# Fitting a nanobody to an archaeal SAM-like domain

The target is a phage integrase N-terminal SAM-like domain-containing protein from the Haloarculaceae. The site is a mostly helical surface, with hydrophobic and aromatic side chains beside an acidic patch.

Target sequence: MDLDDRLSEYEAILKYFDEKESSLSDDVLELNQRVLRFFFIEAFPDLSPKETTTEHVRDFLSQLDERDLKHSSKRRYLEVLSAFFSYSLRDEDIGAISFNPPGIVLKTYPRKPESEQ

The binder is a 116-residue nanobody with the usual three binding loops, CDR1, CDR2 and CDR3.

Starting sequence: EVQLVESGGGLVQAGGSLGLSCSASGLTVPSILSGWYRQAPGKQREFVARITYGGSTKYADTVKGRFTISRDNAKNTVYLQMNSLKPEDTAVYYCSSYTVTFTRYWGQGTLVTVSS

Predicted structure:
Amino acid sequence: MDLDDRLSEYEAILKYFDEKESSLSDDVLELNQRVLRFFFIEAFPDLSPKETTTEHVRDFLSQLDERDLKHSSKRRYLEVLSAFFSYSLRDEDIGAISFNPPGIVLKTYPRKPESEQ
Amino acid sequence: EVQLVESGGGLVQAGGSLGLSCSASGLTVPSILSGWYRQAPGKQREFVARITYGGSTKYADTVKGRFTISRDNAKNTVYLQMNSLKPEDTAVYYCSSYTVTFTRYWGQGTLVTVSS
Repeated sequence: MDLDDRLSEYEAILKYFDEKESSLSDDVLELNQRVLRFFFIEAFPDLSPKETTTEHVRDFLSQLDERDLKHSSKRRYLEVLSAFFSYSLRDEDIGAISFNPPGIVLKTYPRKPESEQ
Repeated sequence: EVQLVESGGGLVQAGGSLGLSCSASGLTVPSILSGWYRQAPGKQREFVARITYGGSTKYADTVKGRFTISRDNAKNTVYLQMNSLKPEDTAVYYCSSYTVTFTRYWGQGTLVTVSS
């Protein structure tokens, strides 16, 4: 990720939390912070939000399995990512994100683990 | 090394005012949130006020209307104006910064004593 992409990522994160500060409880804000850290810092440190694909999101879910997260927690992580990308789609000042890959993956993500279906 | 340094604490009479500041050094990335917390003797640290990079603010109910948080991004400094002080505002006040790389930093604290 070049310098311009890194600065755009920071701006998206700054604007997202500026909007969410007034609307989310402290516990939900902490969840948002944790999820975005896992995705952008730990799982894909060199990935620009603009370059994110559904395959990156599916890979992220596999990485969460390595951390022993429950199915419901993984689904909740997807919901947070989808909200971030949905917000970023609406803000044309922060380098356009053209679609919502976590939202696409979430639409087909089962509410119960497949082993229970 | 990131350091947050509070200043402006001291002794003040009830009904008085006091301004705190928090200067950050060593930060290489912006902060998502900056804020103030306080800890009275024998109590847990509690939230007082916070401000986003874009200027959105939130306050604890116990300080709304009396305290105002503000920031100067060019100076990496966050301020807390405290008016109409009460003895129950007596505490060590800590500033905090939470960055875009999801790291939280704390200052050393500054003592505010409000005499009745």

Residues are numbered sequentially along each chain, not by an antibody scheme. All structures and binding effects here are computed, not measured.

At the outset, CDR1 rests on target Tyr10, Ile13, Leu14 and Phe17. CDR2 meets the target's acidic Asp18, Glu21 and Asp26, while CDR3 reaches the region around target Gln33 and Leu36. Each candidate makes one or more swaps in the current lead, the best binder so far, and is compared with it.

## Candidate 1

If you tried Val29→Ala, Pro30→His, Tyr98→Val and Phe102→Tyr together, what would you anticipate for binding?

Prediction: A steep decline.

All four original residues touch the target: Val29 lies on its Tyr10, Pro30 on its Leu14, Tyr98 on its Gln33, and Phe102 on a patch including its Ile13, Leu36 and Ile41. Smaller or more polar replacements plausibly weaken that packing, but the variant has no reliable pose to inspect.

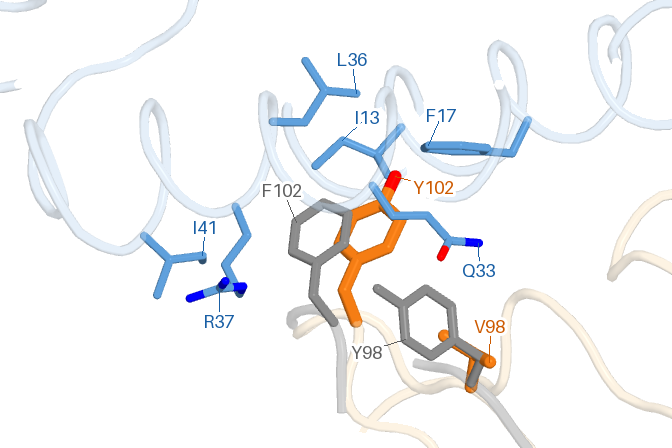
Phe102→Tyr and Tyr98→Val are laid onto the earlier pose near target Ile13, Gln33 and Leu36, with old side chains gray, new ones orange and target residues blue. Only one of the repeated predictions is pictured each time, with dashes for its possible hydrogen bonds; some don't hold up in repeat predictions, and the text doesn't count them.

## Candidate 2

In which direction does Tyr98→Trp alone shift affinity?

Prediction: Downward; affinity likely drops.

In CDR3, Tyr98 leans on target Gln33. Tryptophan offers a broader ring, but the model cannot place this variant with confidence, so the cause of the drop is unclear.

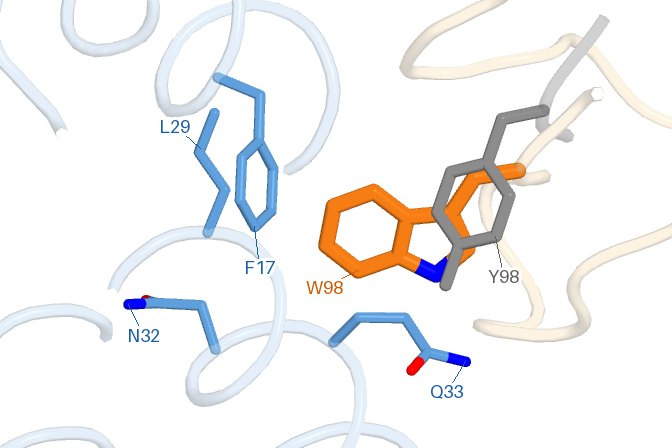
Tyr98→Trp is shown with target Phe17, Leu29, Asn32 and Gln33.

## Candidate 3

Gain, loss or no change from Thr101→Arg?

Prediction: Loss.

Thr101, in CDR3, only grazes target Tyr10. A long, charged side chain may be awkward beside the loop's hydrophobic contacts, though there is no dependable pose to confirm this. The starting design remains the current lead.

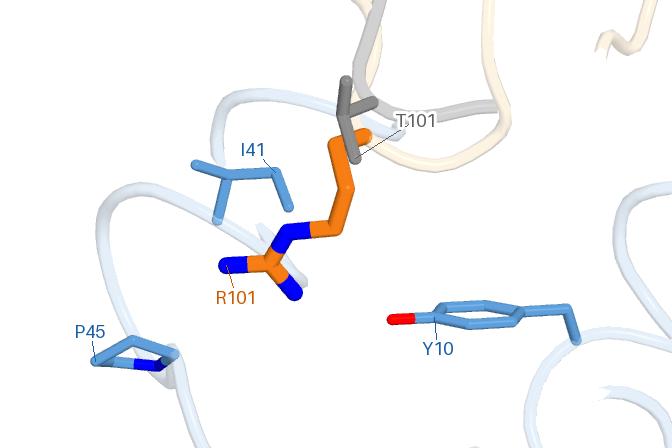
Thr101→Arg is shown with target Tyr10, Ile41 and Pro45.

## Candidate 4

Does combining Val29→Tyr, Gly54→Tyr, Tyr98→Trp and Arg104→Lys improve binding?

Prediction: Yes, by a wide margin.

In CDR1, Tyr29 keeps the contact with target Tyr10 and adds target Arg6. In CDR2, Gly54 only brushed target Asp18, whereas Tyr54 lies across the target's Leu14, Lys15 and Asp18. In CDR3, Trp98 extends from target Gln33 to Phe17 and Leu36, and Lys104 hydrogen-bonds to that same Gln33, where arginine had no steady partner. Binder Phe102 gives up target Ile13, Gln33 and Arg37.

Larger rings covering more surface are a plausible explanation, but no single swap can take the credit. Tyr98→Trp was unfavorable alone, so its effect may depend on its companions. All four swaps enter the current lead.

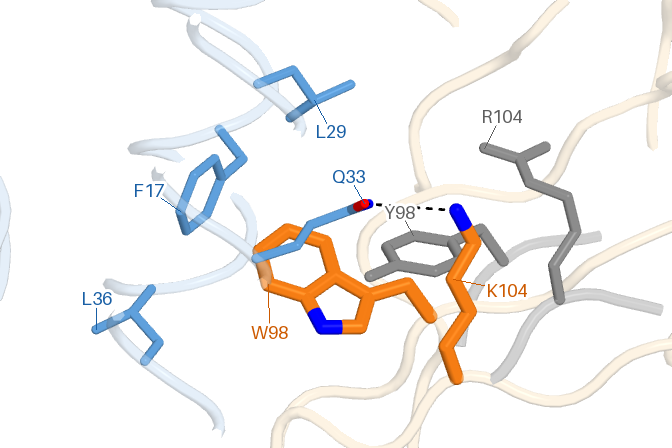
Tyr98→Trp and Arg104→Lys are shown with target Phe17, Leu29, Gln33 and Leu36.

## Candidate 5

May I ask whether Leu33→Tyr is bad news for binding?

Prediction: Yes, it's bad news.

CDR1's Leu33 nestles against target Leu29. Tyrosine instead meets target Glu21 and hydrogen-bonds to it, while binder Arg50 loses its packing on both of those residues. The new bond apparently does not repay the disruption.

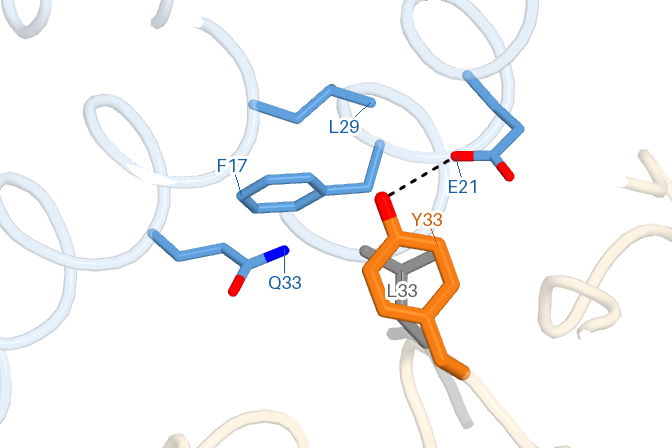
Leu33→Tyr is shown with target Phe17, Glu21, Leu29 and Gln33.

## Candidate 6

What would you expect from Tyr29→Ala, Arg50→Ala, Tyr53→Met and Thr103→Glu together?

Prediction: A large decline.

CDR2's Arg50 forms salt bridges with target Glu21 and Asp26, which alanine cannot do. The swaps also remove the rings resting on target Tyr10 and Leu14, and add a charge near target Ile41. No trustworthy pose emerges, and the blame cannot be divided.

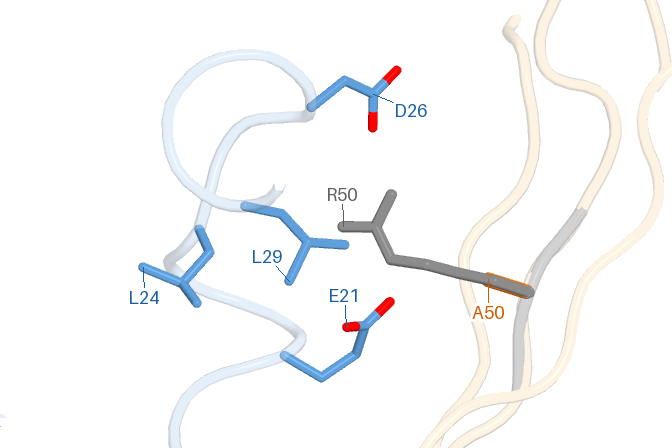
Arg50→Ala is laid onto the earlier pose beside target Glu21, Leu24, Asp26 and Leu29.

## Candidate 7

Which way does affinity move with Tyr29→Val, Leu33→Ser, Thr99→Asp and Lys104→Gln?

Prediction: Downward; it likely falls.

Val29 holds on to target Tyr10 but not Arg6. Ser33 leaves target Leu29, and Gln104 lacks lysine's hydrogen bond to target Gln33. Binder position 99 has no steady contact before or after. Several modest losses may be adding up.

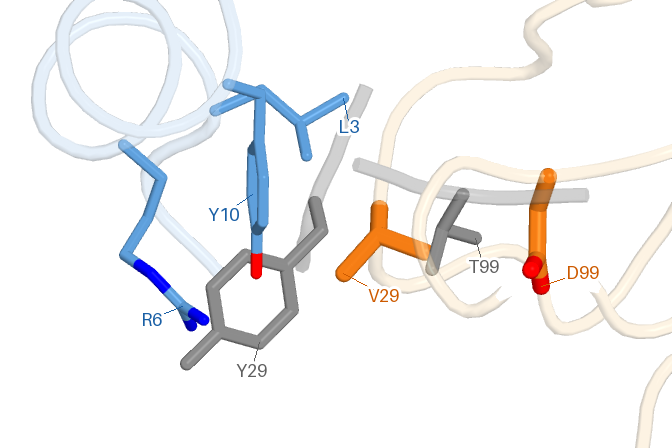
Tyr29→Val and Thr99→Asp are shown with target Leu3, Arg6 and Tyr10.

## Candidate 8

Is Tyr53→Trp a gain, a loss or neither?

Prediction: A large loss.

Tyr53, in CDR2, sits on target Leu7 and Leu14. Tryptophan keeps both and reaches target Leu3 too, so the contacts do not explain the result. Touching more of the target is no guarantee of a better design.

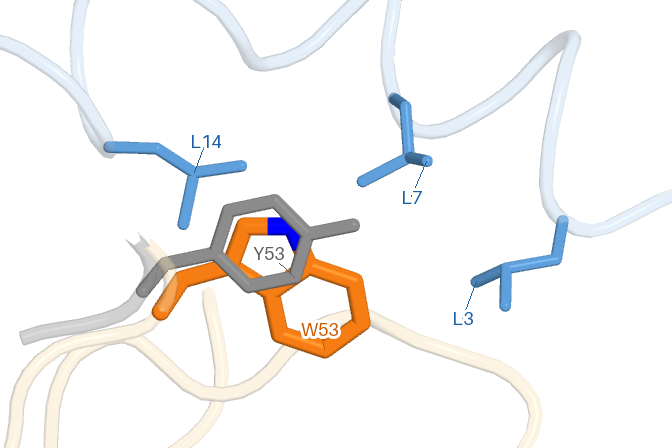
Tyr53→Trp is shown with target Leu3, Leu7 and Leu14.

## Candidate 9

Do Pro30→Asp, Tyr53→Ser, Tyr54→Phe and Lys58→Arg improve binding?

Prediction: No, they make it much worse.

Binder Pro30 and Tyr53 both cover target Leu7 and Leu14, a greasy surface that probably suits aspartate and serine poorly. The other swaps are milder, altering the ring over target Lys15 and the salt-bridge partner of target Asp26. Without a credible pose, their effects stay unresolved.

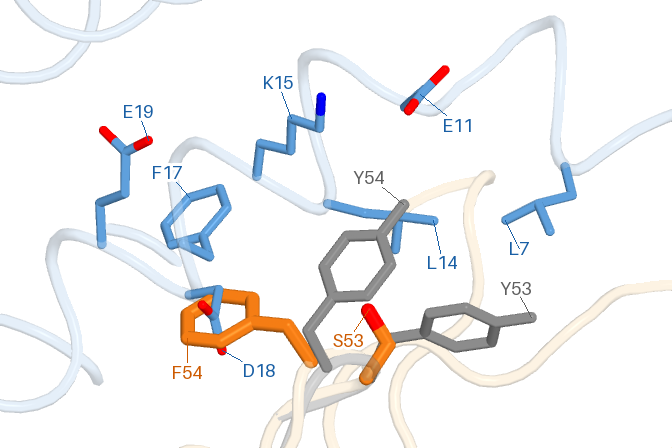
Tyr54→Phe and Tyr53→Ser are laid onto the earlier pose near target Leu7, Leu14, Lys15 and Asp18.

## Candidate 10

Would Arg50→Leu, Val100→Asp, Phe102→Leu and Lys104→His be bad news for binding?

Prediction: Yes, very bad news.

The binder loses a positive charge at the acidic patch and gains a negative one where Val100 meets target Tyr10 and Leu14. Both look like mismatches. It also gives up the ring against target Leu36, Phe40 and Phe84, and the lysine bonded to target Gln33. The resulting pose is too uncertain to read.

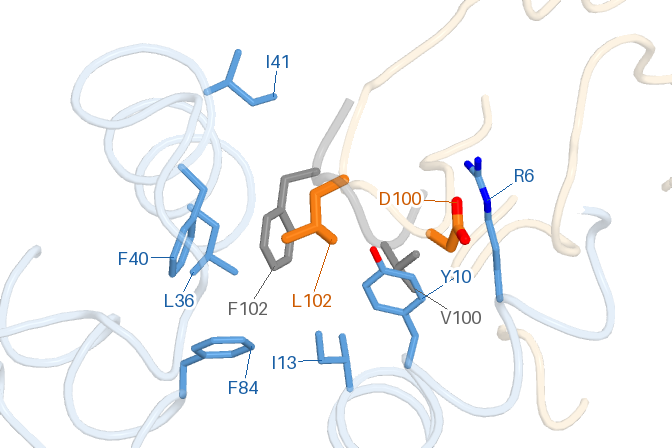
Phe102→Leu and Val100→Asp are laid onto the earlier pose near target Tyr10, Leu36, Phe40 and Phe84.

## Candidate 11

If you tried Ile32→Thr, what outcome would you anticipate?

Prediction: A decline.

CDR1's Ile32 fits against target Ile13 and Phe17. Threonine keeps Phe17 but trades Ile13 for Leu14, and binder Pro30 slips off target Leu7 and Leu14. A shorter, more polar side chain seems a poorer match for this hydrophobic spot.

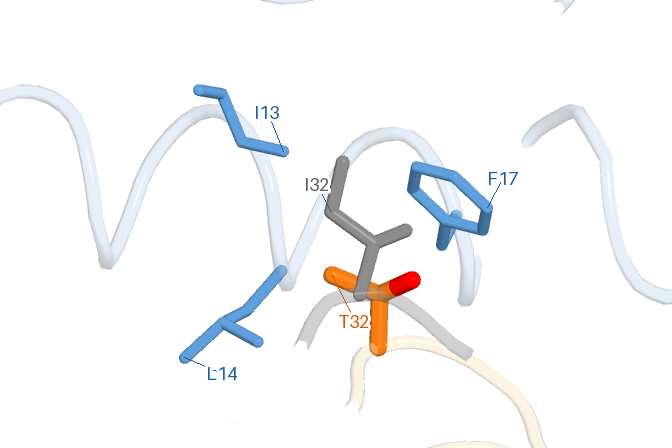
Ile32→Thr is shown with target Ile13, Leu14 and Phe17.

## Candidate 12

In which direction do Ser34→Met, Tyr54→Leu, Trp98→Arg and Thr99→Asp shift affinity?

Prediction: Sharply downward.

Binder Ser34 and Thr99 have no steady target partners, but Tyr54 covers target Leu14, Lys15 and Asp18, and Trp98 covers target Phe17, Gln33 and Leu36. Losing both rings is the likeliest cause, though the variant finds no convincing pose.

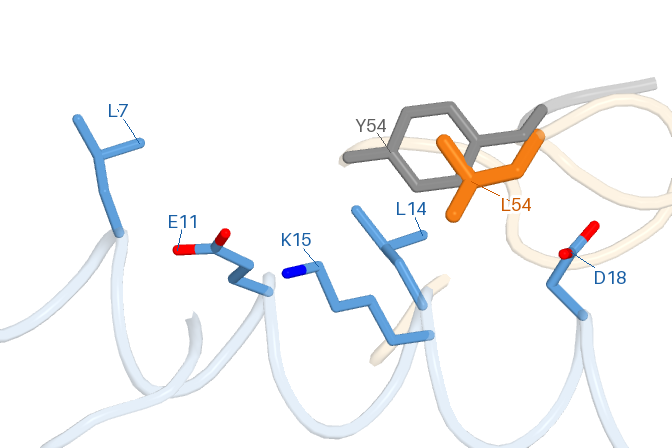
Tyr54→Leu is shown with target Leu14, Lys15 and Asp18.

## Candidate 13

Gain, loss or no change from Tyr29→Lys, Tyr53→Met, Tyr54→Phe and Ser56→Ala?

Prediction: A heavy loss.

Alanine cannot make Ser56's side-chain hydrogen bond to target Asp18, and Lys29 brings a like charge toward target Arg6. Both CDR2 tyrosines over target Leu14 change as well. Any of these could contribute, and the binder's placement is uncertain.

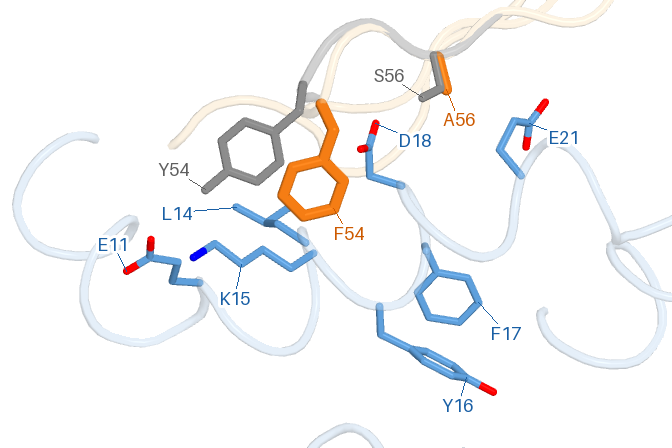
Tyr54→Phe and Ser56→Ala are laid onto the earlier pose near target Leu14, Lys15, Asp18 and Glu21.

## Candidate 14

Does Ile32→Val improve binding?

Prediction: No, it makes binding worse.

Valine still touches target Phe17 but no longer reaches Ile13. Threonine lost the same contact, and valine is nonpolar, which suggests that length matters here beyond hydrophobicity alone.

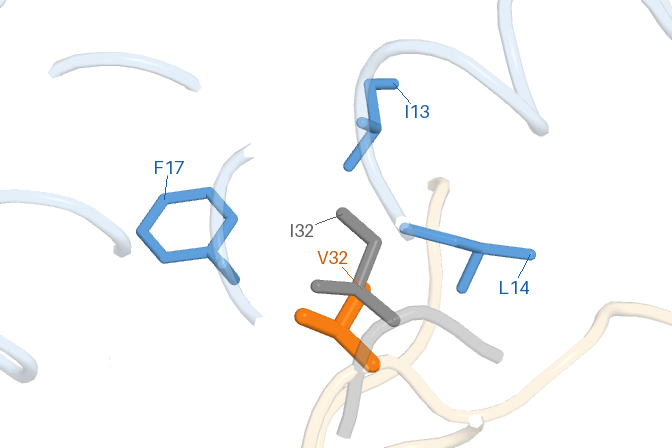
Ile32→Val is shown with target Ile13, Leu14 and Phe17.

## Candidate 15

Might I ask whether Pro30→Ile, Arg50→Lys, Thr52→Arg and Tyr53→Trp spell trouble for binding?

Prediction: Yes, serious trouble.

Arginine replaces the compact Thr52 that hydrogen-bonds to target Asp18, and lysine may not reproduce Arg50's bridging of target Glu21 and Asp26. The Pro30 contact with target Leu7 and Leu14 is also altered. No reliable pose results, and since Tyr53→Trp fared very poorly alone, this says little about the other swaps.

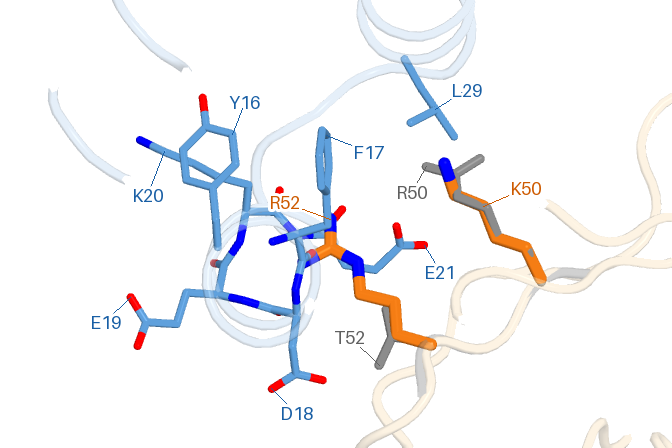
Thr52→Arg and Arg50→Lys are laid onto the earlier pose near target Asp18, Glu21 and Leu29.

## Candidate 16

What would you anticipate from Leu33→Val, Arg50→His, Thr57→Arg and Phe102→His?

Prediction: A decline.

His50 hydrogen-bonds to target Glu21, but arginine's salt bridges are gone. His102 only skims target Gln33, abandoning the target's Leu36, Phe40 and Phe84. Val33 shifts from target Leu29 to Glu21, which Arg57, at a previously uninvolved position, merely brushes. Charge pairing and hydrophobic packing both appear to suffer.

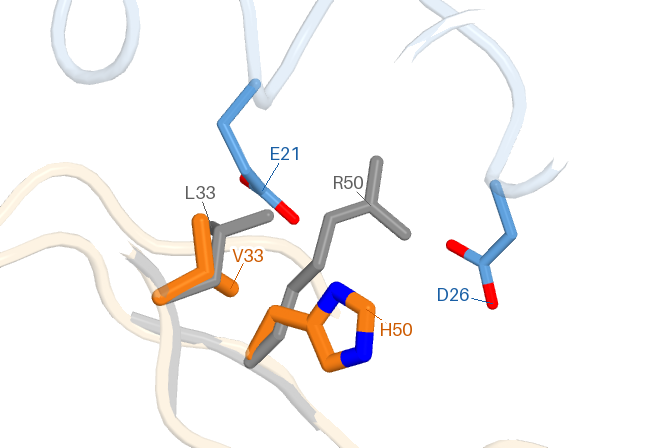
Arg50→His and Leu33→Val are shown near target Glu21 and Asp26, with the old binder laid onto the new pose.

## Candidate 17

Which way does Trp98→Ser move affinity?

Prediction: Downward; affinity likely drops.

Serine hydrogen-bonds to target Gln33 but cannot span the target's Phe17 and Leu36 as tryptophan does. In the current lead, the large ring seems worth more than that polar bond.

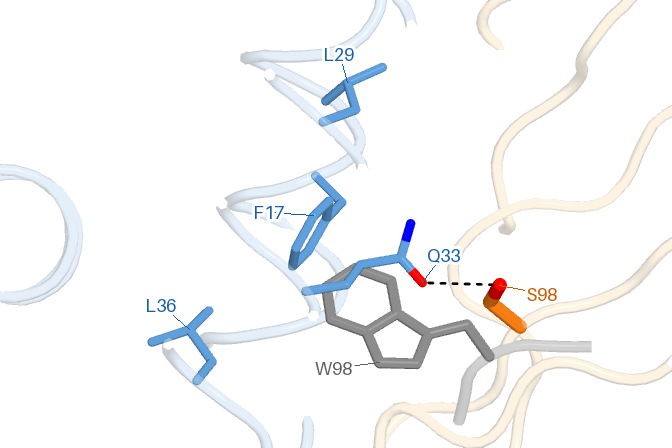
Trp98→Ser is shown with target Phe17, Leu29, Gln33 and Leu36.

## Candidate 18

Gain, loss or no change from Leu33→Ile?

Prediction: Gain.

Isoleucine keeps leucine's contact with target Leu29, and the changes appear around it. Binder Trp98 now also reaches target Leu29, Ile32 adds target Leu14, and framework Tyr37 hydrogen-bonds to target Asp26. In exchange, CDR1 lets go of target Arg6 and Leu7.

Branching closer to the backbone may let the neighbors settle more snugly. The Tyr37 bond also appears in candidates 11 and 16, so it is unlikely to be the whole explanation. This swap is kept.

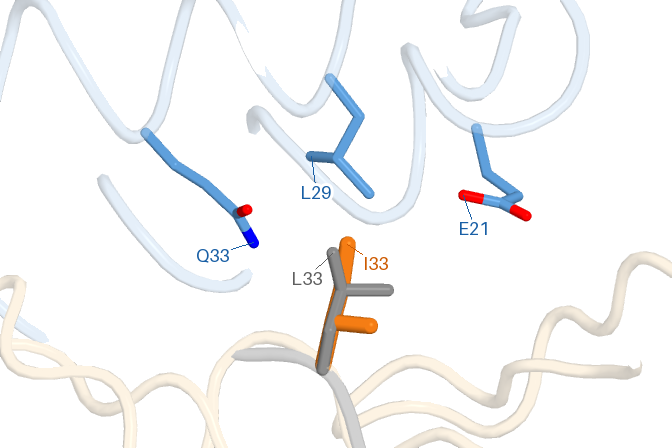
Leu33→Ile is shown with target Glu21, Leu29 and Gln33.

## The resulting design

Candidate 18 is the best overall, carrying Val29→Tyr, Leu33→Ile, Gly54→Tyr, Tyr98→Trp and Arg104→Lys. It is predicted to bind far better than the starting nanobody, with a confidently modelled interface.

Final sequence: EVQLVESGGGLVQAGGSLGLSCSASGLTYPSIISGWYRQAPGKQREFVARITYYGSTKYADTVKGRFTISRDNAKNTVYLQMNSLKPEDTAVYYCSSWTVTFTKYWGQGTLVTVSS

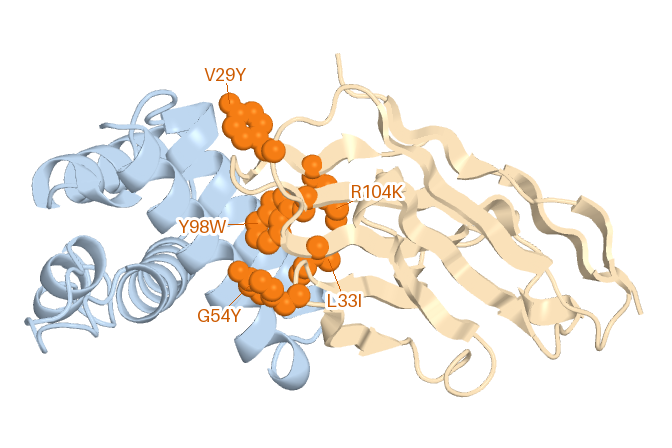
The final complex shows the target in pale blue and the binder in pale orange, with side chains that differ from the start as orange spheres.

## What this target wants

On the hydrophobic surface, the predictions favor closely fitted nonpolar side chains. Single swaps support Ile32 against target Ile13 and Phe17, Ile33 against target Leu29, and Tyr53 over target Leu14. They also support a broad ring, Trp98, across target Phe17, Gln33 and Leu36, though it is favored only in the context of the later design.

Other preferences rest on contacts and grouped swaps, so they are less certain. Binder Tyr29, Pro30, Tyr54 and Val100 cover the helix bearing target Tyr10 and Leu14, while Phe102 supplies an aromatic ring for target Leu36, Phe40 and Phe84. At the acidic patch, the models favor Arg50 paired with target Glu21 and Asp26, and small hydroxyl side chains, Thr52 and Ser56, for target Asp18. Binder Lys104 offers a hydrogen bond to target Gln33.

The predictions argue against shortening binder position 32, enlarging position 53 to tryptophan, putting arginine at 101 or placing charges against the hydrophobic surface. At binder positions 33 and 98, they favor keeping nonpolar packing over trading it for a new hydrogen bond.